# Replacements in an antibody Fv directed at phenolic acid decarboxylase

The target was bacterial phenolic acid decarboxylase.

Target sequence: MLNTILGARLSWHFANGWVFEPAIVGPDIVDYTLKAGPHAGRHAIQHFYYQRVAPGVETTVWYEESGALVHITWYLETQTVHRFAALPAWLAEDMTVYKGDNQDPAFIEKIKKLISQRQDYPRHILNDEGYFKVI

Starting Fv, numbered sequentially along each chain: VH: QITLKESGPTLVKPTQTLTLTCTVSGFSVKNNHMHWIRQPPGKALEWLGVILARGIPFYNAAFMSRLTITKDNSKNQVVLTMNNMDPVDTATYYCARENIQLNALDYWGQGTLVTVSS VL: DIQMTQSPSSLSASVGDRVTITCKASQDVYRFLAWYQQKPGKAPKLLIYDASTRLTGVPDRFSGSGYGTDFTFTISSLQPEDIATYFCQQALEDPLTFGQGTKLEIK

Predicted complex (target, then binder):
């Protein structure tokens, strides 16, 4: 269950080469940085919806400031995850615009402008797996 | 007892495809991440890739274009396929189990030397 | 990719000597550092994981220390059966990478 890693920092590695350092810092709060990927340097705090699906299999689902939907299924016994994410078309076209901190009001204003000016549909789907280490 | 054993051809001609099978006993490949590593004679170990317990492979980018790792949970086997072999691929090939609790490769097969020559 | 630089590449010592081998990672690998022993013609054997924890059954003359980028492996009193090549390996992320090895010989 995610409670066993509450407060711990993790290293997440996906097959596309993206590396995150998330932490579950509250019962519905994830705090992450992106260490590798086109938008490396990104920091975000996200509030997720949680469900335990089976022993050792849990889900966290959230919307990001861009409107991206992220669904993570955690397989705690093997330390792996499955990611289903739906990204706005404009974000998938140029991930580098997402480098920033969602706690920074200037960054949020940038994202709001992109939402109002750029095309959301069709959404790009990430449907992949990763592994994590408890650091 | 935990054992891993690599099997397959020991001599391969350049351009041919290598297929090696790792057969394990004493644990299930269904629940464990399984790695392939090679060691050219007199040289350092090179990690080739892993197949995660859930069946998803991750590969070393240097070999990615010609490397496939699969597994058969019912036979308790992991298979390495490497296309377009070259003499520089001459090495001892090992399979190894990842122990998630230890963050290390705690059991290795004995290794099989594969020679690539004309 | 994380590069692992190991020093020295070879070492000759007498029975009873203290032997020290170092390993440096090109970036922070936290505690995810393992040490292996490899005898000629044999597969590597895990000795130390999480930088400093001995695998069950490994003699307590073997030890490891370090965190982050700088790691040390020590044999406190060298024994004849310790002739081998020793490798460090980072276990944080793929591709897993190994040090080039330290060949240990007895005088």
């Amino acid at each position: 269950m995610l409670n066993t890693i509450l407060g711990a920092r993790l290293s997440w590695h996906f097959a596309n080469g993206w590396v995150f350092e998330p932490a579950i810092v509250g019962p519905d709060i994830v705090d992450y940085t992106l260490k590798a990927g086109p938008h490396a340097g990104r920091h975000a705090i996200q509030h997720f919806y949680y469900q335990r699906v089976a022993p050792g299999v849990e889900t966290t689902v959230w919307y990001e400031e861009s409107g991206a939907l992220v669904h993570i299924t955690w397989y705690l016994e093997t330390q792996t995850v499955h990611r289903f994410a739906a990204l706005p078309a404009w974000l998938a076209e140029d991930m580098t615009v997402y480098k920033g901190d969602n706690q920074d009001p200037a960054f949020i204003e940038k994202i709001k402008k992109l939402i109002s000016q750029r095309q959301d549909y069709p959404r790009h789907i990430l449907n992949d797996e990763g592994y994590f280490k408890v650091i | 007892q935990i054992t891993l054993k690599e099997s397959g051809p020991t001599l391969v001609k350049p351009t041919q495809t290598l297929t090696l099978t790792c057969t394990v006993s004493g644990f299930s490949v269904k629940n464990n991440h399984m790695h392939w590593i090679r060691q050219p004679p007199g040289k350092a170990l090179e990690w080739l890739g892993v197949i995660l317990a859930r069946g998803i492979p991750f590969y070393n980018a240097a070999f990615m274009s010609r490397l496939t790792i699969t597994k058969d949970n019912s036979k308790n086997q992991v298979v390495l396929t490497m296309n377009n072999m070259d003499p520089v691929d001459t090495a001892t090939y090992y399979c190894a189990r990842e122990n998630i609790q230890l963050n290390a490769l705690d059991y290795w097969g004995q290794g099989t030397l594969v020679t690539v020559s004309s | 990719d994380i590069q692992m630089t190991q020093s020295p590449s070879s070492l000759s010592a007498s029975v009873g000597d203290r032997v020290t081998i170092t390993c440096k990672a090109s970036q922070d690998v936290y505690r995810f550092l393992a040490w292996y022993q490899q005898k000629p013609g044999k597969a590597p054997k895990l000795l130390i994981y999480d930088a400093s924890t001995r695998l069950t059954g490994v003699p307590d003359r073997f030890s490891g220390s370090g965190y982050g980028t700088d790691f040390t492996f020590t044999i406190s009193s060298l024994q004849p059966e310790d002739i081998a090549t020793y490798f460090c390996q980072q276990a944080l992320e793929d591709p897993l990478t190994f040090g080039q090895g330290t060949k240990l010989e007895i005088k």

Every structure and every effect on binding reported here came from computation, and none was measured in an experiment.

## Design 1

Heavy-chain N31K with light-chain Y30H likely made a better binder than the starting Fv, the first baseline. In CDR-H1, lysine only grazed target T78, as asparagine had. In CDR-L1, the smaller histidine ring stayed against target I135 but gave up the tyrosine's hydrogen bond to target E21. Elsewhere, heavy-chain N103 gained a hydrogen bond to target K133.

The local contacts did not explain the improvement, and neither replacement could be credited alone. Both were carried into the baseline.

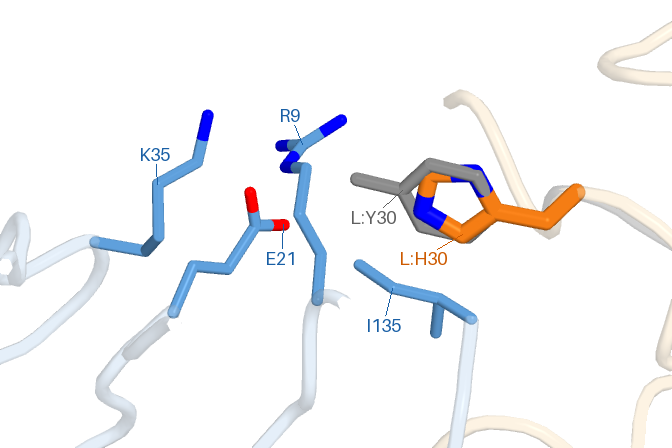
Light-chain Y30H near target R9, E21, K35 and I135, with the old side chain in gray, the new one in orange and target residues in blue. These views use one predicted model apiece and draw its polar contacts as dashes; the text counts only contacts that most of the models share.

## Design 2

Against the target, the heavy-chain F58V/N103E variant was predicted to perform far worse than the baseline. F58 in CDR-H2 had rested against target H13, F14, A15 and Y131, while N103 in CDR-H3 had hydrogen-bonded to target K133. The variant could not be placed reliably, so its contacts were unknown. Valine was plausibly too short to cover the ring's patch, although the glutamate may also have contributed. Neither replacement was kept.

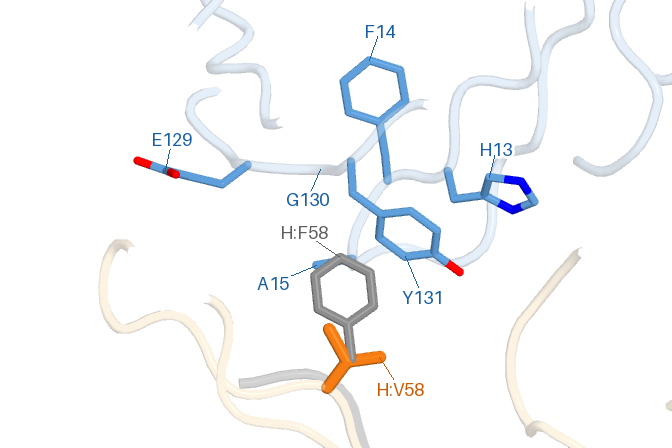
Heavy-chain F58V beside target H13, F14, A15 and Y131.

## Design 3

The modelled interaction of the heavy-chain H33N/L52H variant lost a great deal of strength against the baseline. H33 in CDR-H1 had hydrogen-bonded to the backbone of target T78, which the shorter asparagine hardly reached. In CDR-H2, histidine settled against target T80, where leucine had made only slight contact.

Nearby, heavy-chain A53 lost its contact with target T78, and heavy-chain R54 its hydrogen bond to target Y75. Heavy-chain F58 traded target F14 for E129 and G130. The pair appeared to disturb the fit of both loops and was dropped.

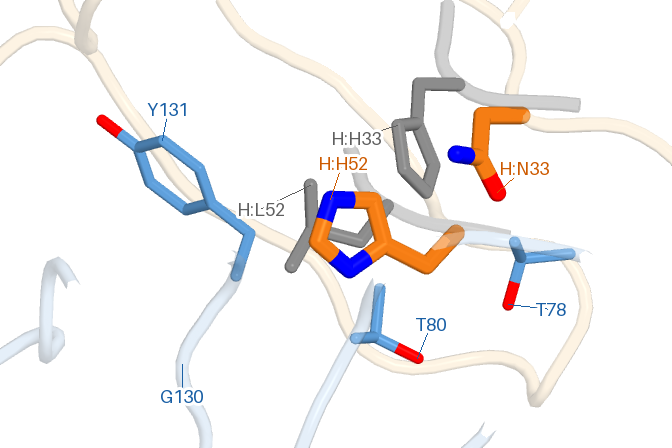
Heavy-chain H33N/L52H with target T78, T80, G130 and Y131.

## Design 4

For light-chain R31L/L92K, predicted binding was sharply down from the baseline. R31 in CDR-L1 had hydrogen-bonded to the backbone of target V134, and L92 in CDR-L3 had lain loosely near target S11, H13, Y131, K133 and I135. No dependable bound structure emerged. A leucine side chain could not supply that hydrogen bond, and lysine may have brought a like charge near target K133. Either could have mattered, and the baseline stood.

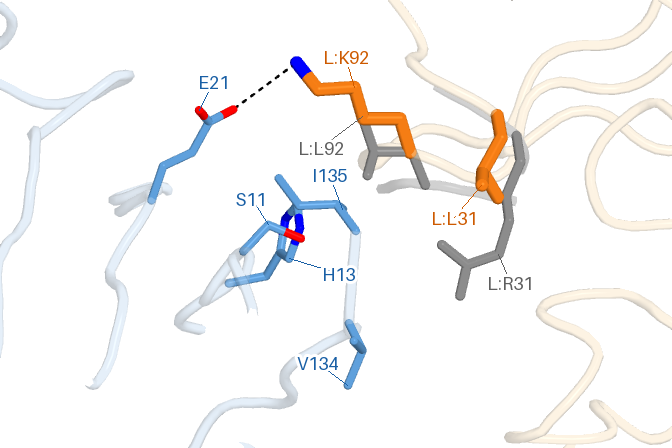
Light-chain R31L/L92K near target S11, H13, V134 and I135.

## Design 5

Applied to the baseline, heavy-chain I56M with light-chain L92I was predicted to be neutral for binding. In CDR-H2, methionine kept the isoleucine's contact with target E129, added a backbone hydrogen bond to it and reached target A15 and D128. Light-chain I92 leaned against target K133, which leucine had only brushed. The added contacts brought no evident benefit, perhaps partly because holding a flexible methionine in place carries a cost. Neither replacement was retained.

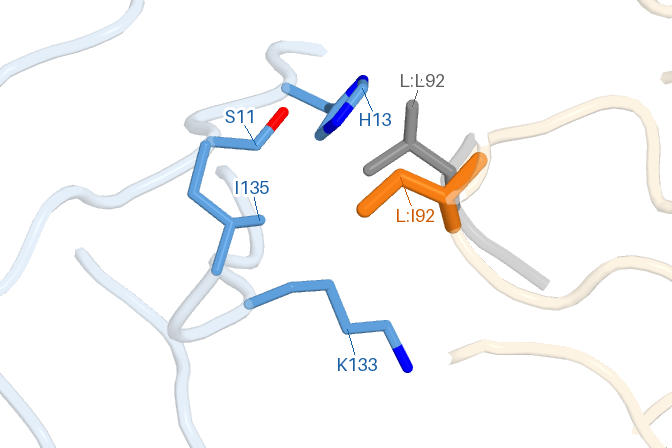
Light-chain L92I among target S11, H13, K133 and I135.

## Design 6

Heavy-chain E98R likely made a far poorer binder than the baseline. E98 in CDR-H3 had formed a salt bridge with target K133. Arginine instead put a positive charge close to that lysine, and the hydrogen bond from heavy-chain N103 to it also disappeared. As a single replacement, this pointed strongly to the value of an acidic partner for target K133. The glutamate stayed.

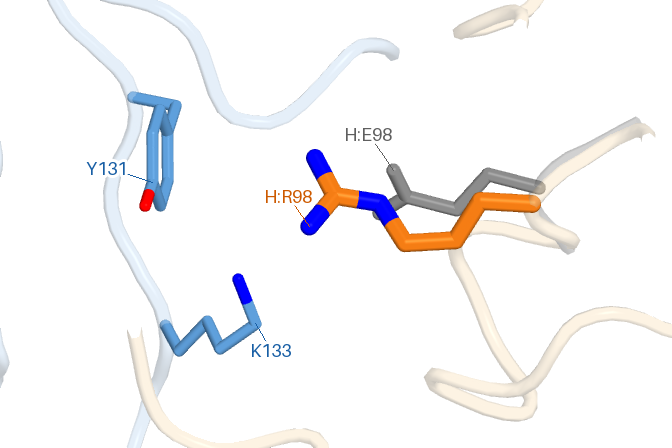
Heavy-chain E98R next to target Y131 and K133.

## Design 7

Against the target, heavy-chain F58L with light-chain H30I was computed to perform much worse than the baseline. Heavy-chain L58 still met target A15 and Y131 but lost H13 and F14. Light-chain I30 lay against target I135, as histidine had. The reduced coverage at heavy-chain 58 was the likelier cause, consistent with design 2, although neither design isolated it. The patch seemed to suit a broad aromatic ring better than a smaller aliphatic group. Both replacements were discarded.

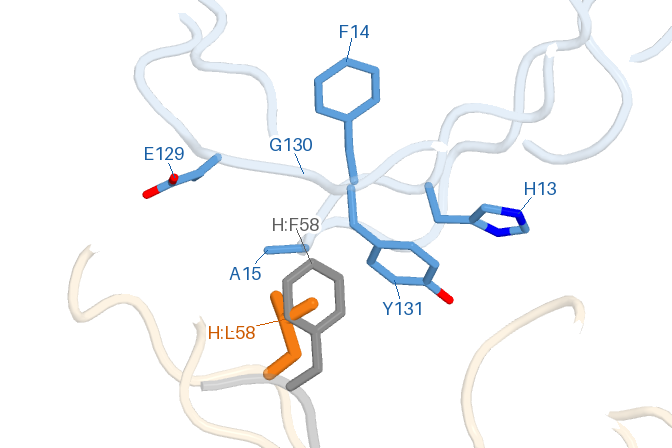
Heavy-chain F58L with target H13, F14, A15 and Y131.

## Design 8

The interaction made by light-chain L92I/E93V was predicted to be far weaker than that of the baseline. In CDR-L3, I92 gained a backbone hydrogen bond to target H13 and closer contact with target K133. V93 touched target H13, as glutamate had, but neighboring light-chain D94 no longer nestled against target Y131.

Because L92I had appeared in the neutral design 5, suspicion fell on E93V or on the combination. Losing the charge, or placing two β-branched residues side by side, may have altered the loop. The baseline was unchanged.

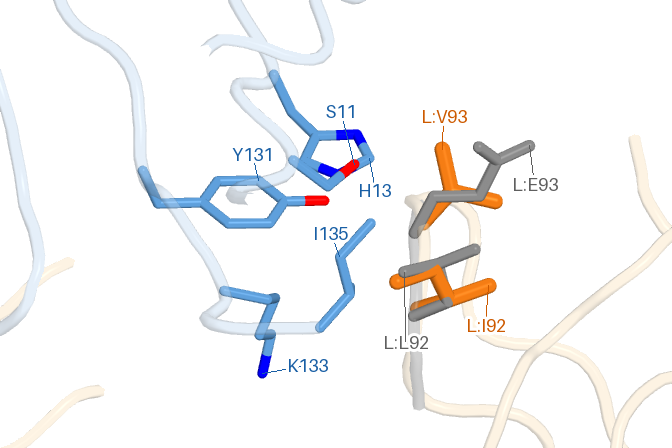
Light-chain L92I/E93V near target H13, Y131 and K133.

## Design 9

The call for heavy-chain N103R with light-chain L92F was a large drop in predicted binding from the baseline. Heavy-chain N103 had hydrogen-bonded to target K133, and light-chain L92 had skimmed the surface around that lysine. The variant's position on the target was too uncertain to assign contacts. Repulsion between arginine and target K133 was one possible cause, and crowding by phenylalanine another. The pair was set aside.

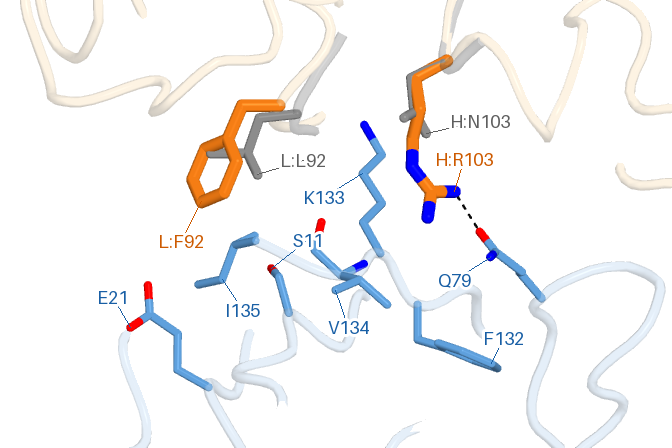
Heavy-chain N103R and light-chain L92F with target S11, Q79, K133 and I135.

## Design 10

Applied to the baseline, light-chain L92E was predicted to be detrimental to binding. Where leucine had made only glancing contacts, glutamate hydrogen-bonded to target S11 and H13, pressed against H13 and added a backbone hydrogen bond to it. However, heavy-chain R54 and N103 lost their hydrogen bonds to target Y75 and K133, respectively, and heavy-chain F58 lost target F14. The local gains seemed to come at the expense of the heavy chain's fit, and leucine was kept.

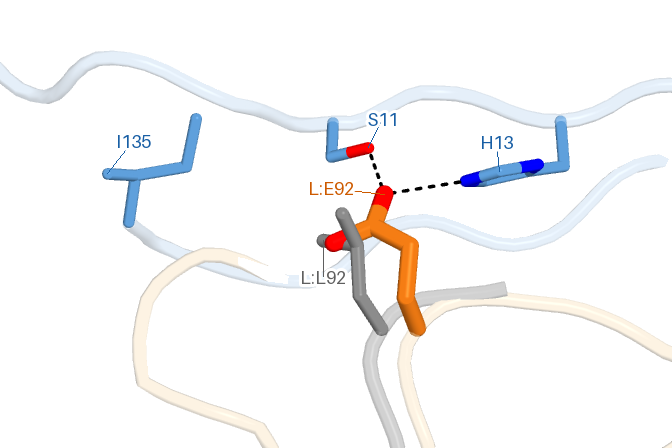
Light-chain L92E beside target S11, H13 and I135.

## Design 11

Heavy-chain L52W/R54L likely gave a much poorer binder than the baseline. In CDR-H2, L52 had sat just within reach of target T80, G130 and Y131. R54 had lain along target Y75 and E129, hydrogen-bonding to the first and forming a salt bridge with the second. No trustworthy complex was obtained. Leucine could make neither polar interaction, and tryptophan may have been too bulky for its space. Neither was carried forward.

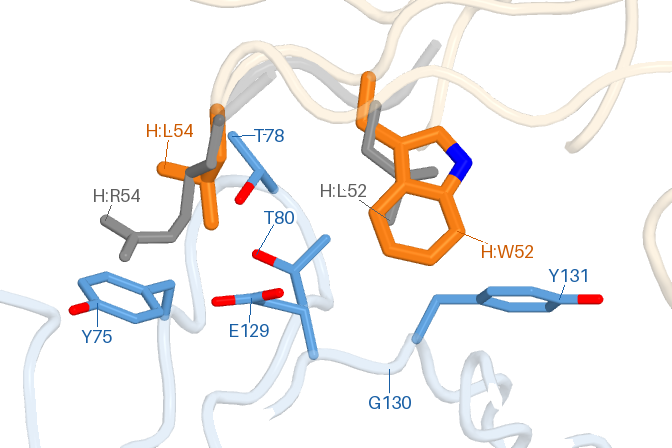
Heavy-chain L52W/R54L near target Y75, T80, E129 and Y131.

## Design 12

Against the target, heavy-chain I100L was expected to perform on par with the baseline. Both isomers rested on target T78 and Q79 from CDR-H3, suggesting that the position of the branch mattered little. Heavy-chain N103 lost its hydrogen bond to target K133 without an evident penalty, so that bond appeared dispensable. Isoleucine remained in the baseline.

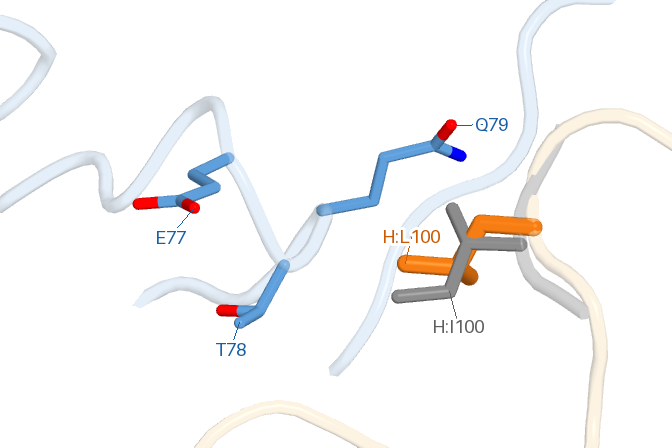
Heavy-chain I100L with target E77, T78 and Q79.

## Design 13

The modelled interaction of heavy-chain I56A gained strength over the baseline. Alanine kept contact with target E129 and added a backbone hydrogen bond to it. Heavy-chain L52 also closed onto that glutamate, while heavy-chain R54 lost its salt bridge to it.

The small side chain may have let CDR-H2 sit closer to the target strand. Methionine had made the same kind of backbone bond in design 5 with no net gain, so the bond alone was probably not the explanation. I56A joined the baseline.

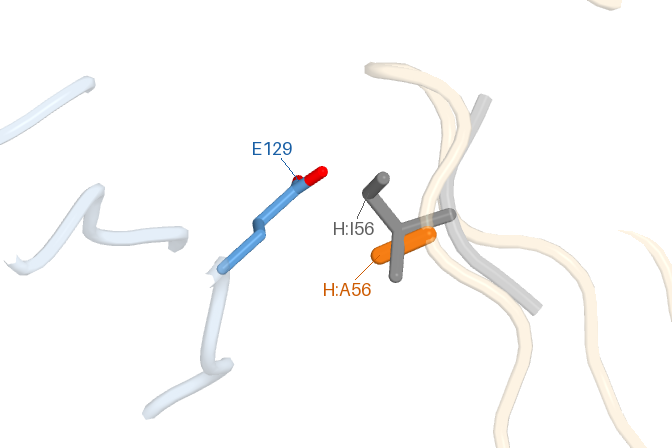
Heavy-chain I56A next to target E129.

## Design 14

For heavy-chain I100V with light-chain L96F, predicted binding was up from the baseline. Valine preserved the contacts with target T78 and Q79. In CDR-L3, L96 had made no consistent contact, whereas the larger phenylalanine reached target Y131. Light-chain L92 also settled against target K133. Contact between the two aromatic rings offered the simplest explanation, though this design alone could not separate the replacements. Both entered the baseline.

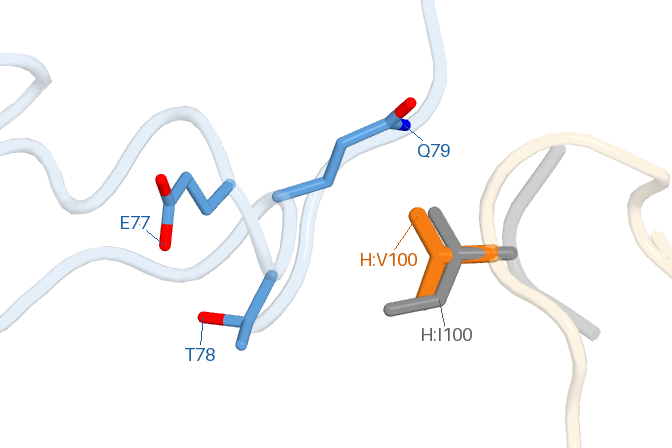
Heavy-chain I100V beside target E77, T78 and Q79.

## Design 15

Applied to the new baseline, heavy-chain V100I was predicted to be neutral for binding. The restored isoleucine met target T78 and Q79 just as valine had, and light-chain L92 gained a backbone hydrogen bond to target H13. Since undoing the heavy-chain replacement changed little, light-chain L96F probably accounted for the gain in design 14. Valine was retained.

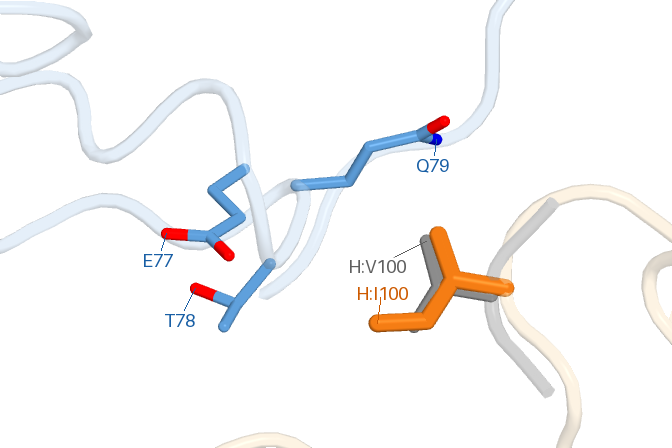
Heavy-chain V100I near target E77, T78 and Q79.

## The final design and the target's preferences

Design 14 was the best overall, with a confidently modelled interface and far better predicted binding than the starting Fv. It carried heavy-chain N31K/I56A/I100V and light-chain Y30H/L96F.

Final sequence: VH: QITLKESGPTLVKPTQTLTLTCTVSGFSVKKNHMHWIRQPPGKALEWLGVILARGAPFYNAAFMSRLTITKDNSKNQVVLTMNNMDPVDTATYYCARENVQLNALDYWGQGTLVTVSS VL: DIQMTQSPSSLSASVGDRVTITCKASQDVHRFLAWYQQKPGKAPKLLIYDASTRLTGVPDRFSGSGYGTDFTFTISSLQPEDIATYFCQQALEDPFTFGQGTKLEIK

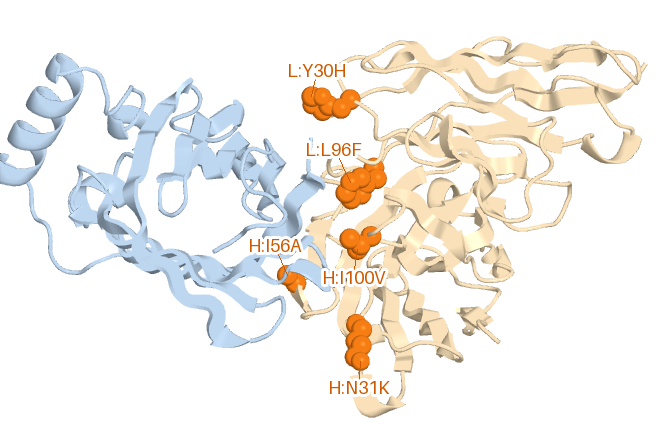
The whole final complex, with the target in pale blue, the binder in pale orange and side chains that differ from the start as orange spheres.

The predictions favored a binder built around the target stretch from E129 to I135. The clearest requirement was an acidic residue at heavy-chain 98, facing target K133. Aromatic rings appeared to suit heavy-chain 58, over target H13, F14, A15 and Y131, and light-chain 96, against target Y131. A small residue was favored at heavy-chain 56 beside target E129, while heavy-chain 100 accepted isoleucine, leucine or valine against target T78 and Q79.

Around this core, the favored design kept hydrogen bonds from heavy-chain H33 and R54 to target T78 and Y75, and from light-chain R31 and D94 to target V134 and Y131. None of these binder residues was tested alone.

The predictions argued against positive charge near target K133 and against glutamate at light-chain 92. Less certainly, because the replacements came in pairs, they disfavored smaller side chains at heavy-chain 58, rings at heavy-chain 52 and valine at light-chain 93. Added local contacts did not reliably improve predicted binding, so each had to be weighed against what the rest of the interface lost.